# Fitting a minibinder to an acidic surface with exposed backbone

How do you grip a surface made largely of carboxylates and glycine-rich loops? Charged groups and exposed backbone are comfortable in water, so a binder that covers them has to replace the hydrogen bonds it takes away. That was the problem posed by our target, a DUF2087 domain-containing protein from Actinomycetes.

The target sequence: MFRPDLQDALRDRDAVLRSFLAADGTLTSIPTRIRKRLVVLDLLAQEFEPGEKYDETEVNNRLRAYHPDVAALRRYLVEEGFLERAEGRYWRSGGTVLD

The starting minibinder, 84 residues long: RLYYFSLKGVRTEEDFQNALAYLEKASLIFLRKAAGDPGKIERIAEHFLEQIRKLAALYPPGSRQRRELQAVADKILAEVERLR

Predicted complex (target, then binder):
């Protein structure tokens, strides 16, 4: 099945974030449509620095600031290639980089 | 705004060229931000070189794509030396 790339999804970034982020920066919900979900996942990926390794507790703690279903967010980040996982460690493997 | 392509999304030559350009730009940005911290420079370089190795594995040995990825790897290593 074809999955949209992040570049295409980001054309609607501002509109998606207005729809899914509350004023306090938390997610009101996790998008069910992949194009919108990729935008949210890229936002979450910014919590992780390229070149650093995180254990699952550190990942969960960063994600919990956004939404209580940290297991779903973590799985999506790995599934869509924003994080990779091996031997209980996670690291940034995708998403945008901003200066 | 810079993009960092997911390796899982690299299917076409356009995807490859975007990933290649991103790996070069992102690695240099993060290496320069880490100037003065040799441990962080090493971790950042290792991270991007591993991403390059993974992308290269999608292509046959001796392919143009592998040569282009090696050129980016060489730039990363040169930047590490410059920051030393």
């Amino acid at each position: 099945m074809f999955r949209p790339d992040l570049q295409d999804a980001l054309r609607d970034r501002d509109a998606v974030l207005r729809s899914f982020l509350a004023a306090d920066g938390t997610l009101t919900s996790i998008p069910t449509r992949i194009r919108k979900r990729l935008v949210v996942l890229d936002l979450l990926a910014q919590e992780f620095e390229p070149g650093e390794k995180y254990d699952e507790t550190e990942v969960n703690n960063r994600l919990r600031a956004y939404h209580p279903d940290v297991a779903a967010l973590r799985r999506y980040l790995v599934e869509e290639g924003f994080l990779e996982r091996a031997e209980g460690r996670y690291w940034r493997s995708g998403g945008t980089v901003l200066d | 705004r810079l993009y960092y392509f997911s390796l899982k999304g690299v299917r076409t030559e356009e995807d490859f060229q975007n990933a290649l350009a991103y790996l070069e730009k992102a690695s240099l940005i993060f290496l320069r931000k880490a100037a003065g911290d040799p441990g962080k420079i090493e971790r950042i370089a290792e991270h991007f070189l591993e991403q390059i190795r993974k992308l290269a594995a999608l292509y046959p040995p001796g392919s143009r794509q592998r040569r282009e990825l090696q050129a980016v790897a060489d730039k990363i290593l040169a930047e590490v030396e410059r920051l030393r």

Nothing was measured at the bench; all structures and effects on binding were predicted by a model.

At the outset, the binder's first strand and first helix lay against target T96 and V97, while its second helix met target P50, E52 and E84. Each step mutated the running best binder and was compared with it.

## The rim and the nonpolar patch

We began with K8->I + Y22->E, which came out behind in the prediction. In the loop after the binder's strand, K8 had hydrogen-bonded to the backbone of target V78 and E79, whereas isoleucine could only rest against target E80 and G81. On helix 1, glutamate lost the contact that Y22 had made with target V97. Either loss could have mattered.

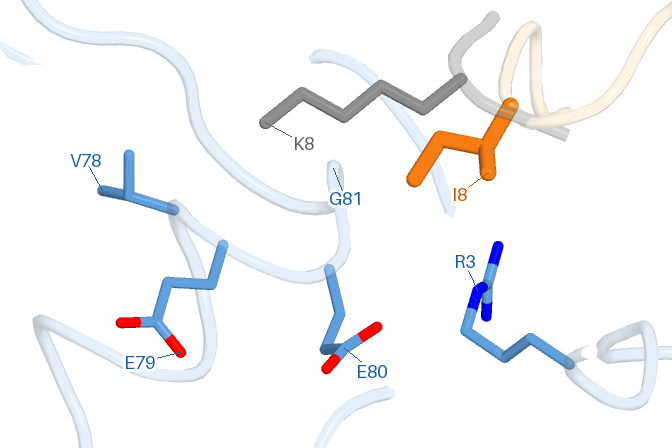
K8->I near target V78, E79, E80 and G81, with the old side chain gray, the new one orange and target residues blue. Only one of the repeated predictions is pictured each time, with dashes for its possible hydrogen bonds; the text goes by what most predictions agree on, which may be fewer bonds.

With A26->V + F48->V, computed binding went down sharply. Binder A26 had sat against target V97, and binder F48 against target P50. The mutant could not be placed reliably, so crowding at one spot and a hollow at the other remained guesses.

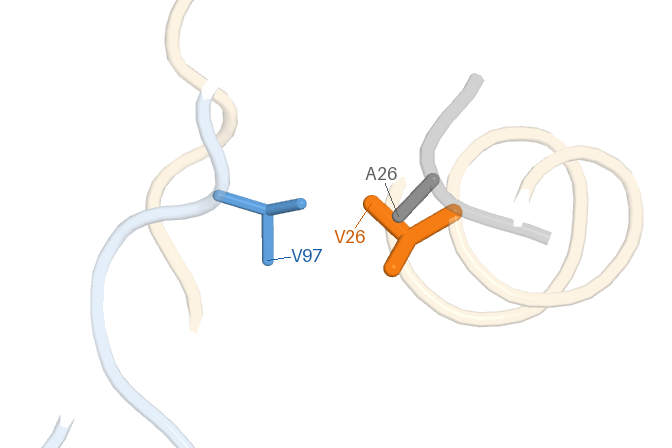
A26->V beside target V97.

Next, Y3->R + R11->K was predicted to bind more weakly. The new arginine on the strand reached target Q7, but its neighbor, binder Y4, let go of target T96. Neither residue at binder position 11 made a lasting contact, which pointed tentatively to a disturbed strand.

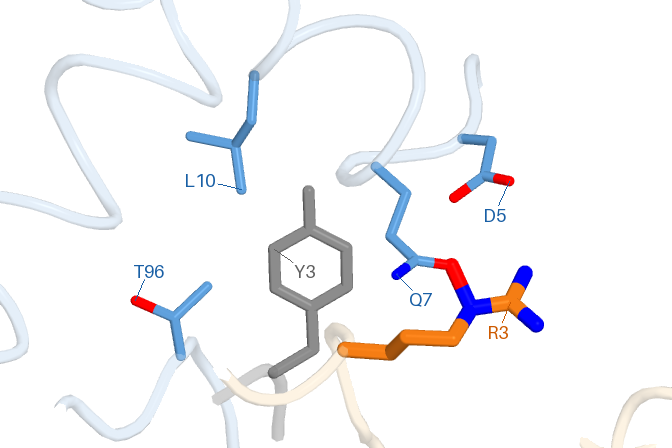
Y3->R among target D5, Q7, L10 and T96.

S6->N + I44->V came out ahead in the prediction and became the running best. Serine in the binder loop had only grazed target E80 and G81; the longer asparagine hydrogen-bonded to the E80 backbone. Binder position 44 stayed at the fringe of target P50 and G51, while binder K25 gained a salt bridge to target D99. The amide was a plausible contributor, though it was not tested alone.

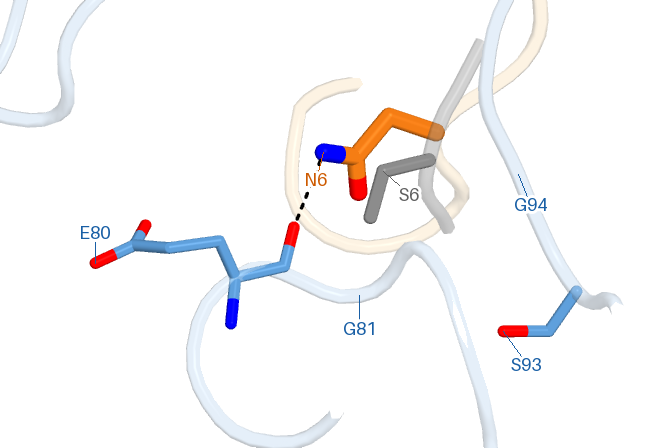
S6->N with target E80, G81, S93 and G94.

## The aromatic side chains around target P50 and V97

Predicted binding was much weaker after Y4->K + F48->L. Binder Y4 had lain across target L6, Q7 and T96, and binder F48 against target P50. With both rings gone, no dependable arrangement emerged. Perhaps neither a flexible charged chain nor a branched aliphatic one could replace a broad, flat face.

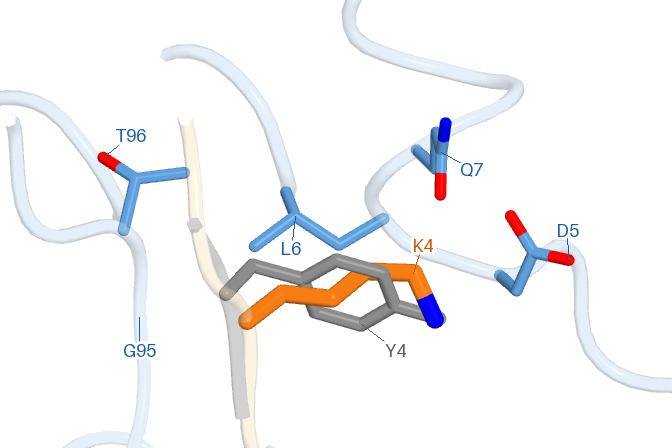
Y4->K near target L6, Q7 and T96.

The step Y22->W + Q51->I was predicted to be severely damaging. Tryptophan traded the contact with target V97 for contact with G94 and a hydrogen bond to the G95 backbone. On helix 2, isoleucine could not reproduce the glutamine's bond to the backbone of target S93, and only skimmed R92. New contacts appeared elsewhere but evidently did not compensate.

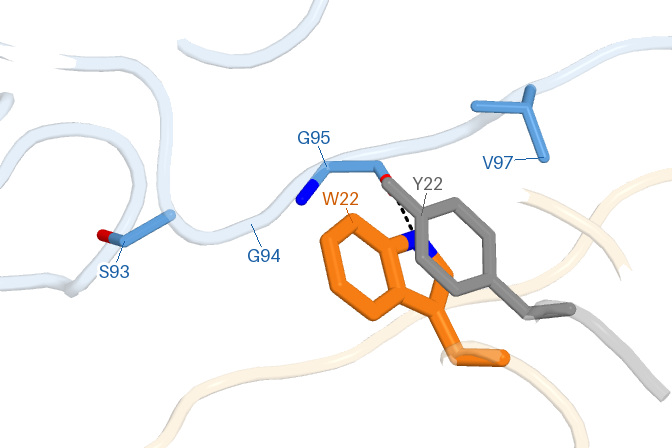
Y22->W with target S93, G94, G95 and V97.

L2->V + F48->M came out far behind in the prediction. The shorter valine on the strand kept target T96 but lost L98, and methionine made no lasting contact where the ring had met target P50. The binder shifted, and its K25 left target D99. Being hydrophobic was apparently insufficient at one or both positions.

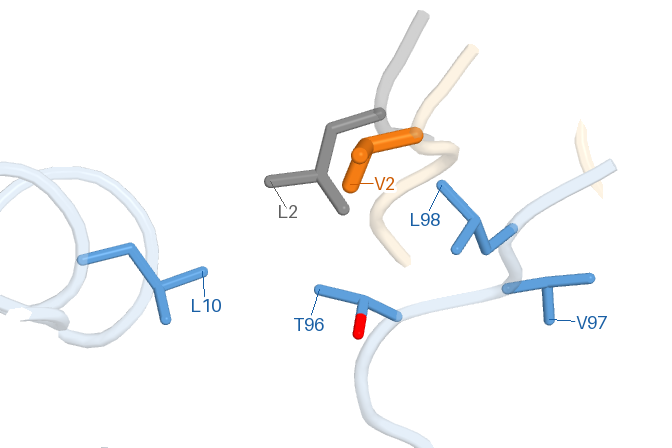
L2->V beside target T96, V97 and L98.

For N6->S + F30->Y, computed binding went down. Returning to serine removed the hydrogen bond to the backbone of target E80. Tyrosine on helix 1 kept the phenylalanine's contacts with target E49, P50 and V97, so the lost bond was the visible suspect, although the added hydroxyl might also have carried a cost.

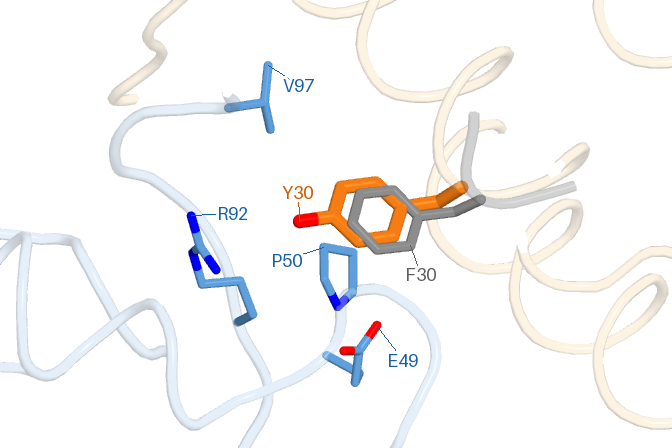
F30->Y among target E49, P50, R92 and V97.

Y3->F + F30->N was predicted to bind far more weakly. Binder position 3 kept its main-chain pairing with target V97 and its contact with D99. Asparagine at binder position 30, however, retained only target P50, losing E49 and V97. A small amide probably made a poor cover for that patch.

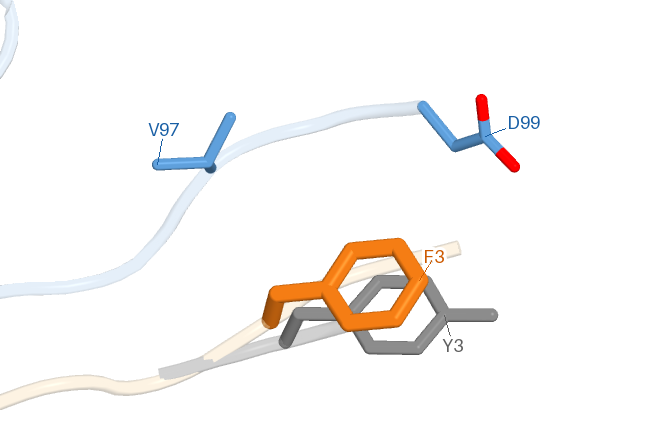
Y3->F beside target V97 and D99.

Then came Y22->L + F48->S, and computed binding dropped steeply. These mutations removed rings that had rested on target V97 and P50, respectively. The model found no trustworthy placement afterward, leaving no new contacts to interpret.

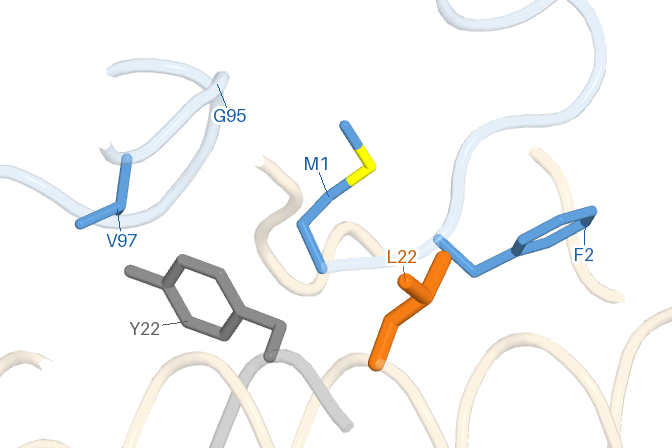
Y22->L with target M1, F2, G95 and V97.

## The binder loop and the charged edges

G9->S + E50->H was predicted to be advantageous, and both mutations entered the running best. Neither original residue had held a steady contact. Now the loop serine touched target D5, the helix 2 histidine brushed target E84 and W91, and binder H47 gained a hydrogen bond to the backbone of target G51. Removing a negative charge near target E84 may also have helped.

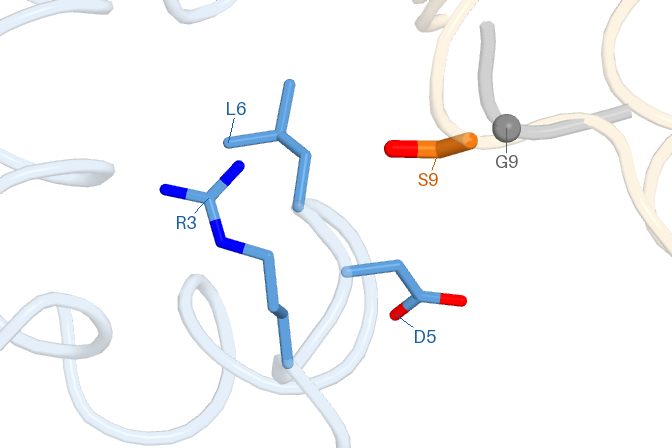
G9->S near target R3, D5 and L6.

After F5->Y + R43->H, predicted binding was far weaker. Binder position 5 kept its main-chain bond to target G95. But histidine, shorter than arginine and mostly neutral, lost the salt bridge to target E52. Binder K40 took up that carboxylate, apparently without making good the damage, while binder K8 and Q51 lost their bonds to the backbone of target E79 and S93.

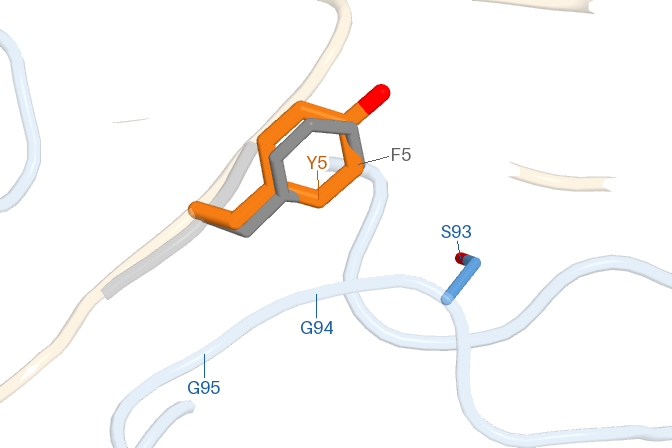
F5->Y beside target S93, G94 and G95.

N6->S + F30->Y returned on this newer background and again came out behind in the prediction. As before, the ring kept its partners while the bond to the backbone of target E80 disappeared. The repeat showed consistency but could not separate the two mutations.

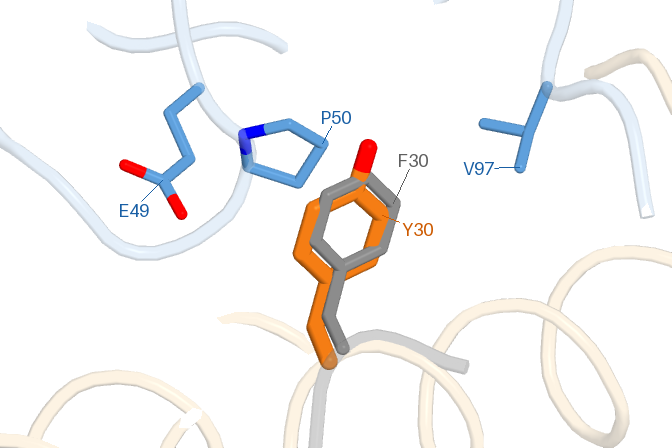
F30->Y with target E49, P50 and V97.

With L2->E + S9->Y, computed binding went up, giving a new running best. Glutamate on the strand gave up target L98, kept T96 and formed a salt bridge with R13. The loop tyrosine spread across target R3, P4, D5 and L38 and hydrogen-bonded to target R3 and E80, a setting suited to a ring with a polar tip. Binder K8 also gained a salt bridge to target E80, though it now lay near the like charge of target R3. Either mutation, or both, could have driven the gain.

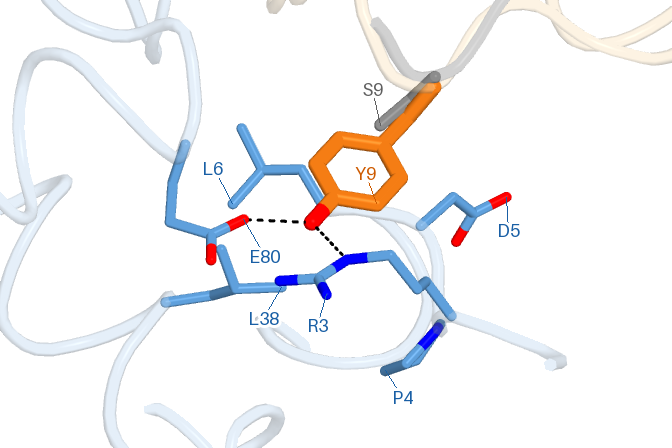
S9->Y among target R3, P4, D5, L38 and E80.

## The binder strand and the target's amino-terminal region

E2->D + F30->Q was predicted to be highly damaging. Aspartate kept the charge but was a methylene shorter, and the bridge to target R13 vanished. Glutamine hydrogen-bonded to target E49 and the P50 backbone, yet abandoned V97, and the binder moved. Those polar bonds seemingly could not repay the lost bridge and packing.

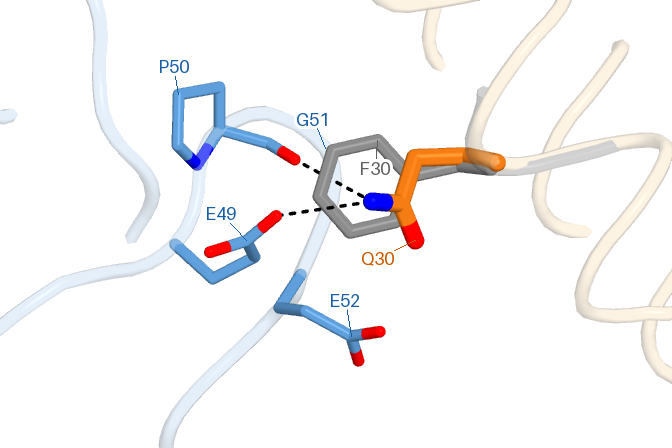
F30->Q near target E49, P50, G51 and E52, with the old binder laid onto the new pose.

Y4->S + Y9->V fell far behind in the prediction. Serine still touched target T96 and had a backbone hydrogen bond with Q7, but the ring's packing against Q7 was gone. Valine merely brushed target R3, surrendering the tyrosine's network, and binder K8 lost its salt bridge to target E80.

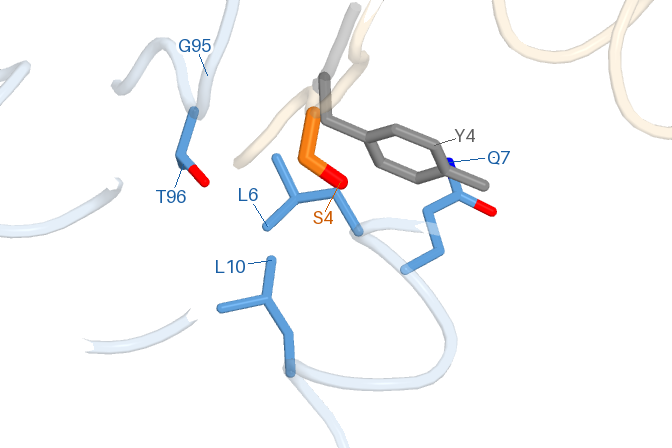
Y4->S with target L6, Q7, L10 and T96.

R1->L + N18->S was predicted to bind more weakly. The binder's first residue paired with target D99 through its main chain, with either side chain. On helix 1, serine lost the asparagine's hydrogen bond to target Q7, making shorter reach the likelier explanation.

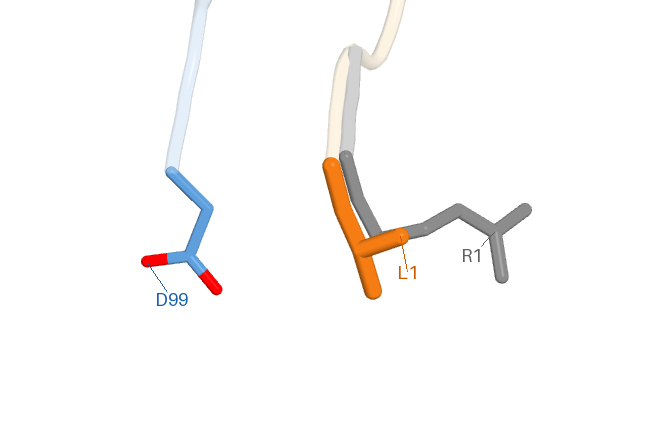
R1->L beside target D99.

For E2->L + Y9->R, computed binding went down a long way. Leucine recovered target L98 at the price of the R13 salt bridge. Arginine paired with target E80, but lost the ring's packing and brought positive charge close to target R3. Binder K8 lost its own bridge to E80, so one ion pair may simply have displaced another.

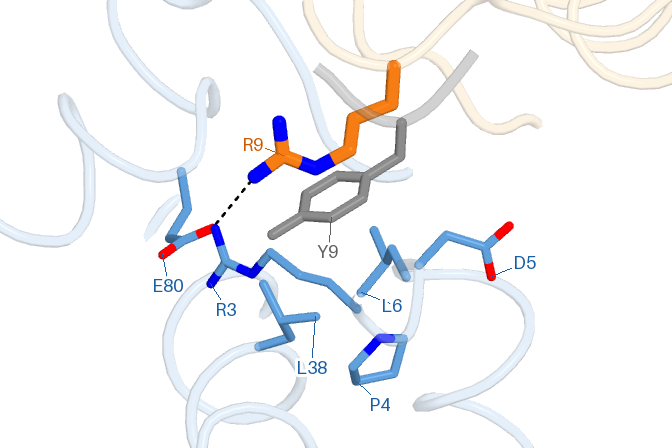
Y9->R among target R3, P4, D5, L38 and E80.

## The whole interface

The overall best carried L2->E + S6->N + G9->Y + I44->V + E50->H. It was predicted to bind much more tightly than the starting design, with a confidently modelled interface.

Its sequence: REYYFNLKYVRTEEDFQNALAYLEKASLIFLRKAAGDPGKIERVAEHFLHQIRKLAALYPPGSRQRRELQAVADKILAEVERLR

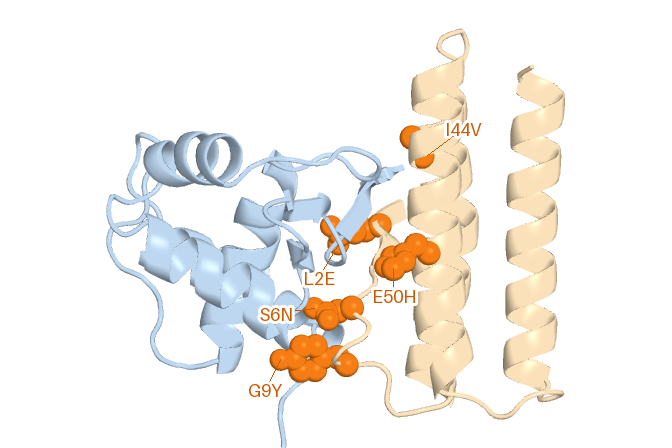
The final complex, with the target pale blue, the binder pale orange and side chains that differ from the start as orange spheres.

So what did this target want? Because mutations came in pairs, each preference was an inference. The predictions favored a binder strand and loop whose residues 1, 3 and 5 paired with the backbone of target D99, V97 and G95. Alongside, they favored aromatic side chains: binder Y4 on target Q7 and T96, and binder Y22, F30 and F48 over target V97 and P50, with the small binder A26 among them. Every step that replaced F48 fell far behind, even when the substitute was hydrophobic.

Around that patch, the predictions favored polar groups with enough reach. Binder Y9 linked target R3 and E80, while the amides of binder N6, N18 and Q51 met the target's E80 backbone, Q7 and S93 backbone. Binder E2, R43 and K54 supplied opposite charges to target R13, E52 and E84, although K54 was never varied.

The changes to avoid, on these predictions, were replacing the contacting rings with non-aromatic side chains, shortening the residues that formed salt bridges, and giving up hydrogen bonds to exposed target backbone for a little nonpolar contact.